# Fitting a minibinder to a restriction-modification specificity protein

The surface this binder covers is largely helical: a stretch rich in leucine and isoleucine near the target's C-terminus, a second helix, and nearby loops. The target is a type I restriction modification DNA specificity domain-containing protein from Bacteroidales, possibly just one domain of it. The minibinder has 65 residues, with an N-terminal loop and two helices.

Target sequence: MKRIDTTCWSTYKITDIFLVKNTNCVLSRDIMPDSGVYPYVTASSVNNGVSTYVNVDPILLDKGNCILIGGKTLVFSYQENDFVSNDSHNLALYLIETKYRKENVYLFLITALKASLSKSYKWTDSISYRAIQKNTILLPSYPDGTPDYNFMEKFIDKLSVHVKNHLDKLSSIISL

Starting binder: MAVPSSSMDALADLSQRLEVLSPQLASFLRRRRRRGRGGSSDDDDRELERLRRTYAEIAEEFAAL

In silico complex, binder last:
Amino acid sequence: MKRIDTTCWSTYKITDIFLVKNTNCVLSRDIMPDSGVYPYVTASSVNNGVSTYVNVDPILLDKGNCILIGGKTLVFSYQENDFVSNDSHNLALYLIETKYRKENVYLFLITALKASLSKSYKWTDSISYRAIQKNTILLPSYPDGTPDYNFMEKFIDKLSVHVKNHLDKLSSIISL
Amino acid sequence: MAVPSSSMDALADLSQRLEVLSPQLASFLRRRRRRGRGGSSDDDDRELERLRRTYAEIAEEFAAL
Repeated sequence: MKRIDTTCWSTYKITDIFLVKNTNCVLSRDIMPDSGVYPYVTASSVNNGVSTYVNVDPILLDKGNCILIGGKTLVFSYQENDFVSNDSHNLALYLIETKYRKENVYLFLITALKASLSKSYKWTDSISYRAIQKNTILLPSYPDGTPDYNFMEKFIDKLSVHVKNHLDKLSSIISL
Repeated sequence: MAVPSSSMDALADLSQRLEVLSPQLASFLRRRRRRGRGGSSDDDDRELERLRRTYAEIAEEFAAL
């Protein structure tokens, strides 16, 4: 239950799955904490990478609904909304198939990216825009060779429901 | 693990922590019923409070996903 069986999966170039971009860069000294509505993202593992909320010139925003990879931190996150990035070494990955740009698909893809990229990058490495162009990802696929994004979404949904159901069962017991 | 995460590794970690908590709670309740109302209530209260705090942490982390 906790492990994913990958025996029927296919390998894809990262650039065949994602549009990859370096983010803009707004340094922490150039922002005012709590000054606006846009998340200021530092690609840390804390609070989905968000350190504060700011306003900036809209040209400095990065489009949300993407995977953000800290190029130096190696932290992966899903950024739902438009955001302000602290470092242009950060990478935003946008799923090319726009109809599958859904949170649960991205959550699956984050895990698949981590698993596939761990073969190429150790904790002391950086993941650069140029380097990731050469990498591949292992994903569930249909017989025609296209990625099975519906499987990815359903897998995450089932796991989330499983955790919720277990919590609900224990809630009844522990309240006694 | 108190790390907020948007990956299914976080969901798997929460599931594993619940698998650890569930038998601890079952064992505690079984011991409590065998003692009846004459058992040590202070030690039982402390253990139940610990189990409830562990549950609350897991539930809070799940809600934050």

All structures and binding outcomes here come from a predictive model, and none is measured. Every replacement is in the binder, and each mutant is built from and compared with the parent, the best design up to that point.

## R52M, I58W and F62T

What happens when R52M, I58W and F62T enter helix 2 together?

Prediction: The trio impairs binding. In the parent, R52 hydrogen-bonds to the backbone of target I174, I58 rests on target L167, and F62 lies across target S160, V163, K164 and L167. The mutant cannot be placed reliably on the target, and no single replacement can be blamed. All three are dropped.

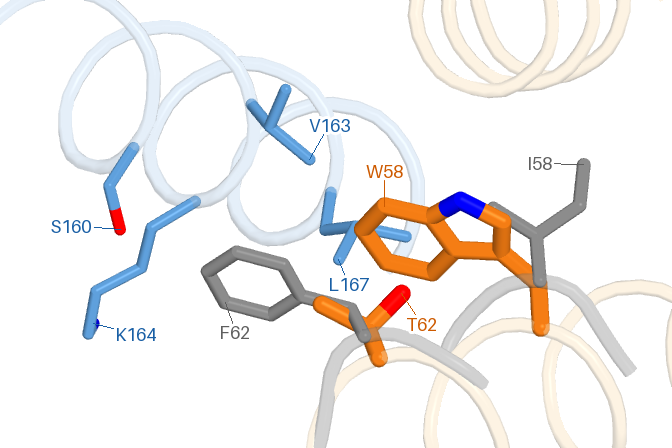
F62T and I58W, overlaid on the parent's pose near target S160, V163, K164 and L167, with old side chains gray, new ones orange and target residues blue. In every panel, a dashed line is a polar contact in that particular model; the description keeps to bonds found in a majority of the models.

## L51R

How does L51R fare in helix 2?

Prediction: Binding is expected to be weaker, so L51 stays. The leucine only grazes target I174, yet with arginine the binder's position becomes uncertain. A charge may be unwelcome at the edge of this nonpolar patch, though so faint a contact explains little.

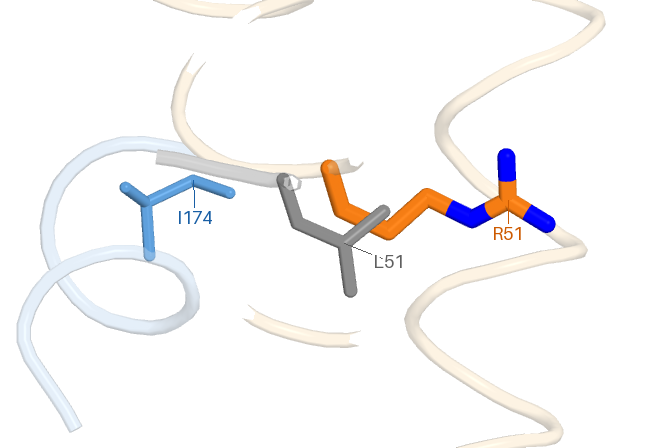
L51R beside target I174.

## F62R

What does F62R do on its own?

Prediction: It underperforms in silico and is discarded. The phenylalanine ring covers target V163 and L167 and touches S160 and K164, whereas the mutant has no dependable binding mode. Arginine probably suits that greasy surface less well, and it would bring a positive charge near the target's lysine.

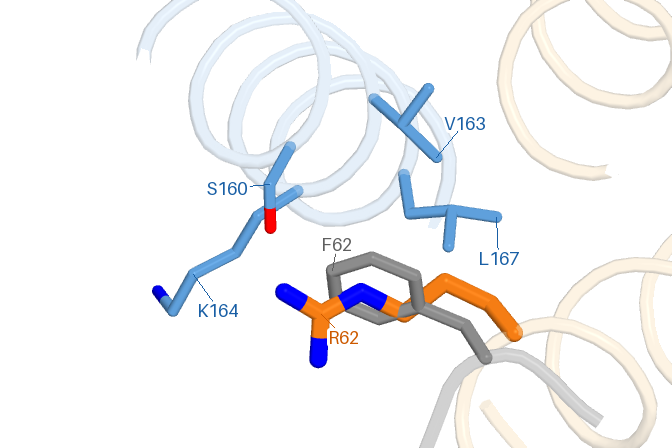
L-shaped overlap aside, this is F62R with target S160, V163, K164 and L167.

## L25P

What follows from L25P in helix 1?

Prediction: L25P is expected to hurt, and the parent stands. L25 nestles against target I173 and I174, but the proline mutant cannot be docked with confidence. Proline has a shorter reach and no backbone NH for helical hydrogen bonding, so both packing and helix shape may suffer.

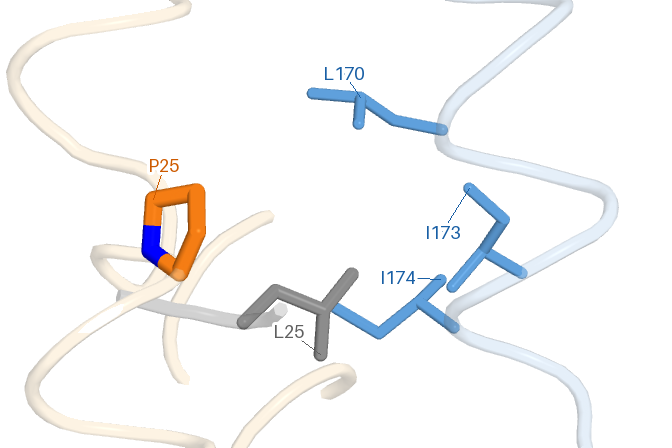
L25P, overlaid on the parent's pose, with target L170, I173 and I174.

## S5T, M8L and A12W

How do S5T, M8L and A12W act together near the binder's N-terminus?

Prediction: They improve binding, and this mutant becomes the parent. A12 only brushes target L159, while W12 lies against it and reaches target M1 and R3. L8 keeps methionine's contacts with target F108, T111, F155 and I156, but gives up I4. In the loop, T5 lightly touches target K114, where S5 has no lasting partner.

The broad tryptophan ring plausibly covers surface that alanine leaves open, but its contribution cannot be separated from the other two.

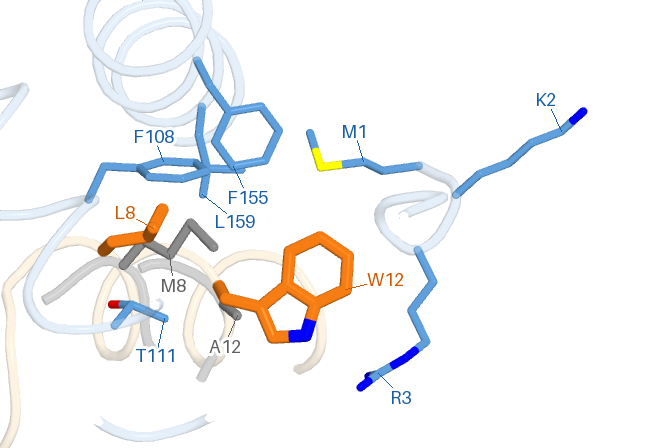
M8L and A12W among target M1, R3, F108, T111, F155 and L159.

## L25W

What is the effect of L25W in helix 1?

Prediction: The mutant is expected to be a weaker binder, so leucine remains. W25 touches the same target residues as L25, I173 and I174, while binder R52 loses its hydrogen bond to the I174 backbone. The bulkier ring may disturb the fit at this end. Together with the proline result, this suggests a site for a medium-sized, helix-friendly side chain.

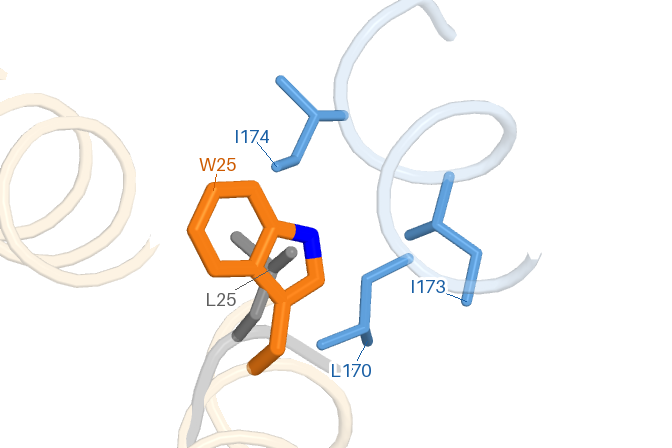
L25W next to target L170, I173 and I174.

## R52D

How does the charge reversal R52D play out in helix 2?

Prediction: Computed binding is much weaker, and R52 is retained. Arginine leans on target I174 and donates a hydrogen bond to its backbone. With aspartate, the model finds no trustworthy arrangement. A short, negative side chain cannot serve as that donor, and it probably sits poorly near the target's C-terminal carbonyls.

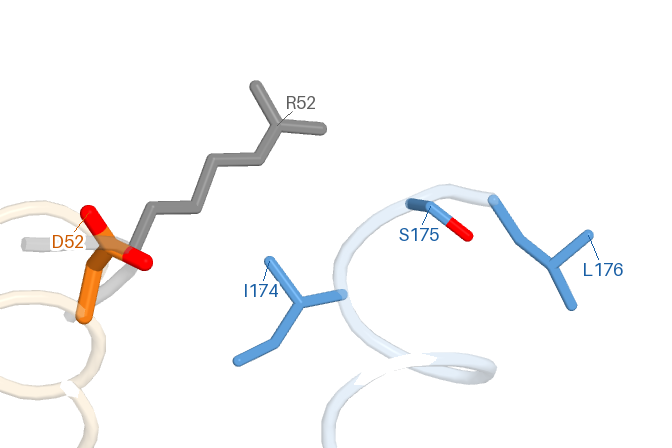
R52D near target I174, S175 and L176.

## I58V

What comes of I58V in helix 2?

Prediction: Binding is essentially unchanged in silico, and the parent keeps I58. Valine meets target L167 just as isoleucine does, so the extra carbon seems dispensable. Far away, the backbone of binder D9 gains a hydrogen bond to target T111, with no clear overall benefit.

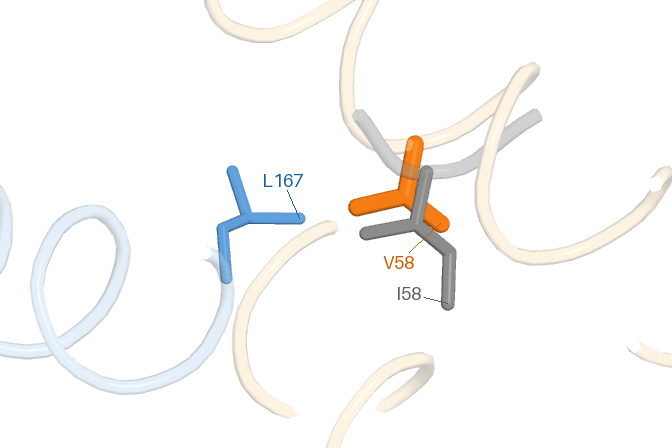
I58V against target L167.

## L14N, L21A and L29K

Where do L14N, L21A and L29K take helix 1?

Prediction: This mutant underperforms badly in silico and is set aside. In the parent, L21 presses on target L170, while L14 and L29 skim target V163 and I173, respectively. With all three replaced, the complex is no longer well defined. Thinning the helix's nonpolar face is a likely cause, though the share of each leucine is unknown.

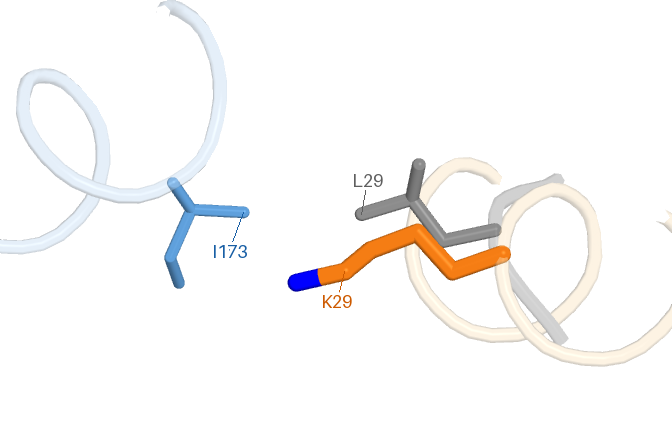
L29K, overlaid on the parent's pose, beside target I173.

## F62V

How does the binder respond to F62V?

Prediction: F62V is expected to hurt severely, so phenylalanine stays. In this parent the ring spans target V163, K164 and L167, while the valine mutant has no reliable placement. Valine is nonpolar but small and less comfortable in a helix. Read alongside F62R, this suggests that the site needs both size and nonpolar character.

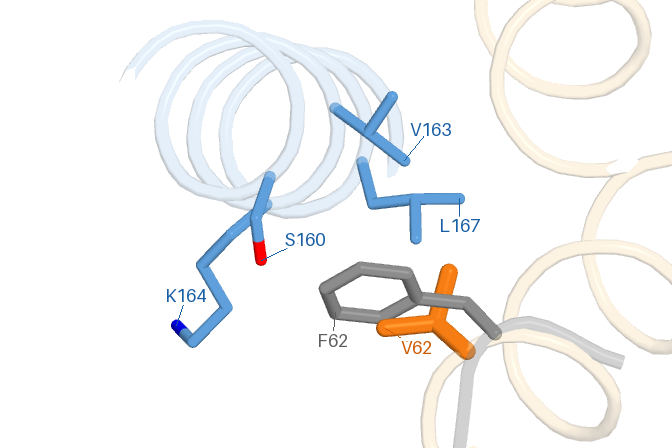
F62V, overlaid on the parent's pose, with target S160, V163, K164 and L167.

## S6V, D9K and L11F

What do S6V, D9K and L11F do across the loop and the start of helix 1?

Prediction: They strongly impair binding, and none is kept. In the parent, S6 touches target I110, both S6 and D9 hydrogen-bond to target T111, and D9 forms a salt bridge with target K114. L11 sits against target L159 and S160.

The mutant's position is unresolved. Valine removes a hydroxyl, lysine puts like charges together, and phenylalanine adds bulk; any of these could contribute.

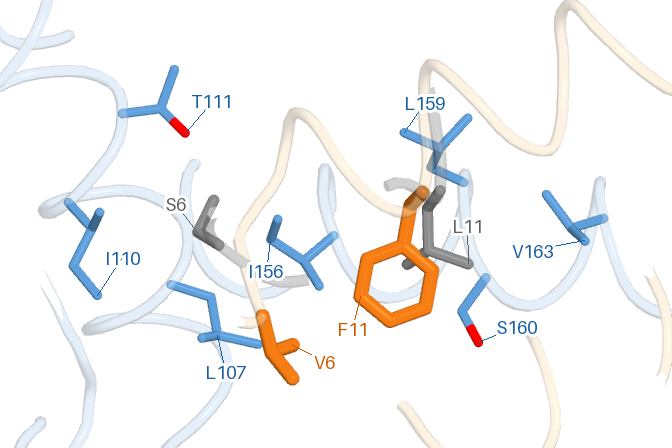
L11F and S6V near target L107, I110, T111, I156, L159, S160 and V163.

## L11V

What about L11V alone?

Prediction: Modelled binding is weaker, which leaves L11 in place. Valine still touches target L159 and S160, so the contacts do not account for the drop. It may fill the space less snugly, or its branching near the backbone may destabilize helix 1.

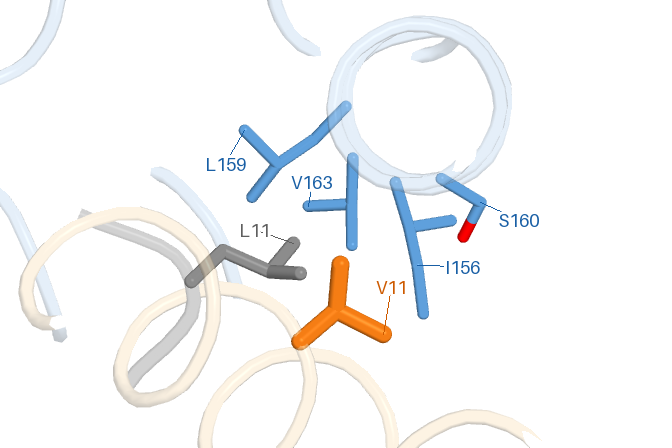
L11V with target I156, L159, S160 and V163.

## V3N

What does V3N do in the N-terminal loop?

Prediction: The mutant outperforms the parent by a wide margin in silico and replaces it. V3 has no consistent partner, whereas N3 makes light contact with target S45, V46 and N47. The backbones of binder L8 and D9 also gain hydrogen bonds to target T111.

Asparagine can both donate and accept hydrogen bonds, which suits this mostly polar target loop. Its own contacts are faint for so large a gain, so it may work partly by settling the start of helix 1.

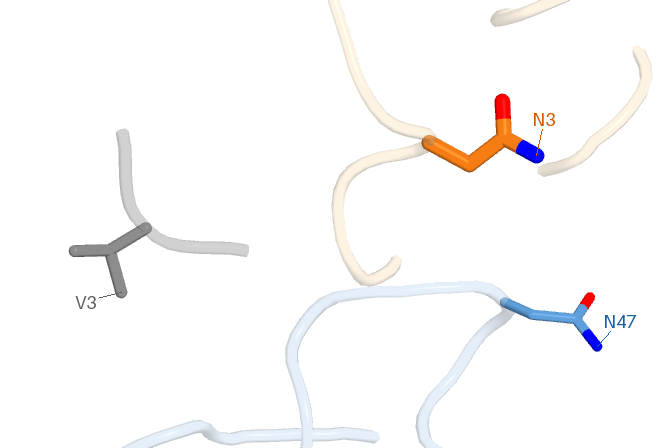
V3N near target N47, with the earlier binder overlaid on the new pose.

## Q16D

How does Q16D affect helix 1's fit?

Prediction: Q16D is expected to help, and it is carried forward. Glutamine only glances off target R3, while aspartate forms a salt bridge with it. Binder D9 also gains a hydrogen bond to target T111. Pairing opposite charges is the likeliest source of the gain.

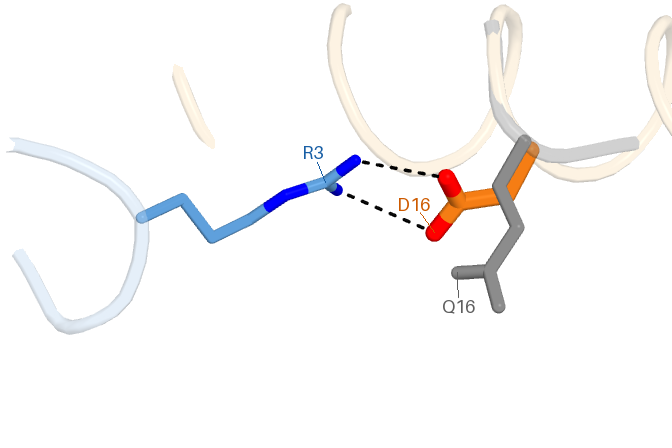
Q16D beside target R3.

## A2V, Y55N and F62I

What results from A2V in the loop, combined with Y55N and F62I in helix 2?

Prediction: This is expected to be a far weaker binder, and the parent is kept. A2 just reaches target V46. Y55 lies along target L167, L170, S171 and I174 and hydrogen-bonds to the L167 backbone, while F62 covers target S160, V163, K164 and L167.

The mutant cannot be positioned with confidence. Losing both aromatic rings is a plausible reason, consistent with the single replacements at 62, but Y55N is never tested alone.

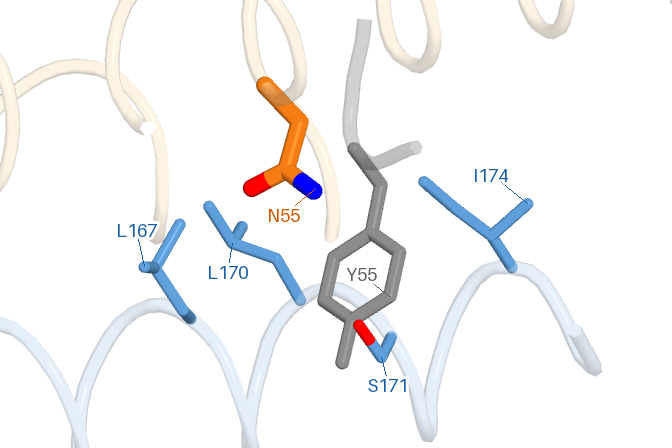
Y55N with target L167, L170, S171 and I174.

## The final design

The best design carries V3N, S5T, M8L, A12W and Q16D. Its predicted binding is far stronger than the starting design's, and its interface is modelled with confidence.

Final binder: MANPTSSLDALWDLSDRLEVLSPQLASFLRRRRRRGRGGSSDDDDRELERLRRTYAEIAEEFAAL

In this model, binder N3 hydrogen-bonds to target N47 and pairs its backbone with those of N47 and N48. Binder T5 bonds to the backbone of target F76, and binder R52 to those of target I174, S175 and L176.

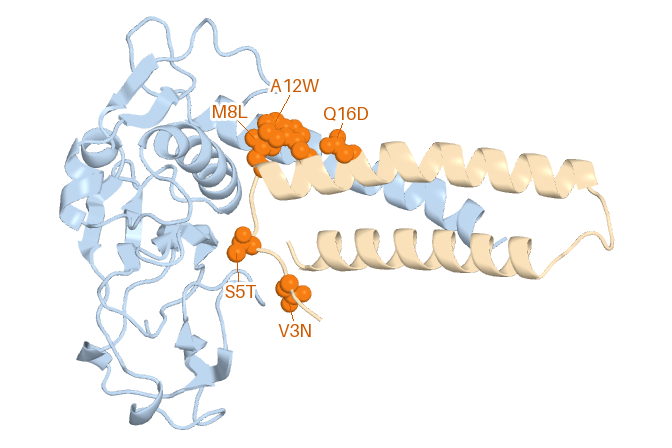
The final complex, with the target pale blue, the binder pale orange and side chains that differ from the start as orange spheres.

## What this target wants

Along the target's C-terminal helix, the predictions favor a continuous nonpolar face: binder leucines at 11 and 25 and phenylalanine at 62. Binder L18, L21 and Y55 complete that face, though none is tested alone. Position 58 accepts isoleucine or valine. Around target M1, F108 and F155, the favored design uses L8 and W12, supported only as a group with T5.

At the edges, the predictions favor matched polar groups: asparagine at binder position 3 for the target's N47 loop, aspartate at 16 for target R3, and arginine at 52 for the target's C-terminal backbone. Binder D9 also pairs with target T111 and K114.

They disfavor valine at binder positions 11 and 62, proline or tryptophan at 25, arginine at 51 or 62, and aspartate at 52.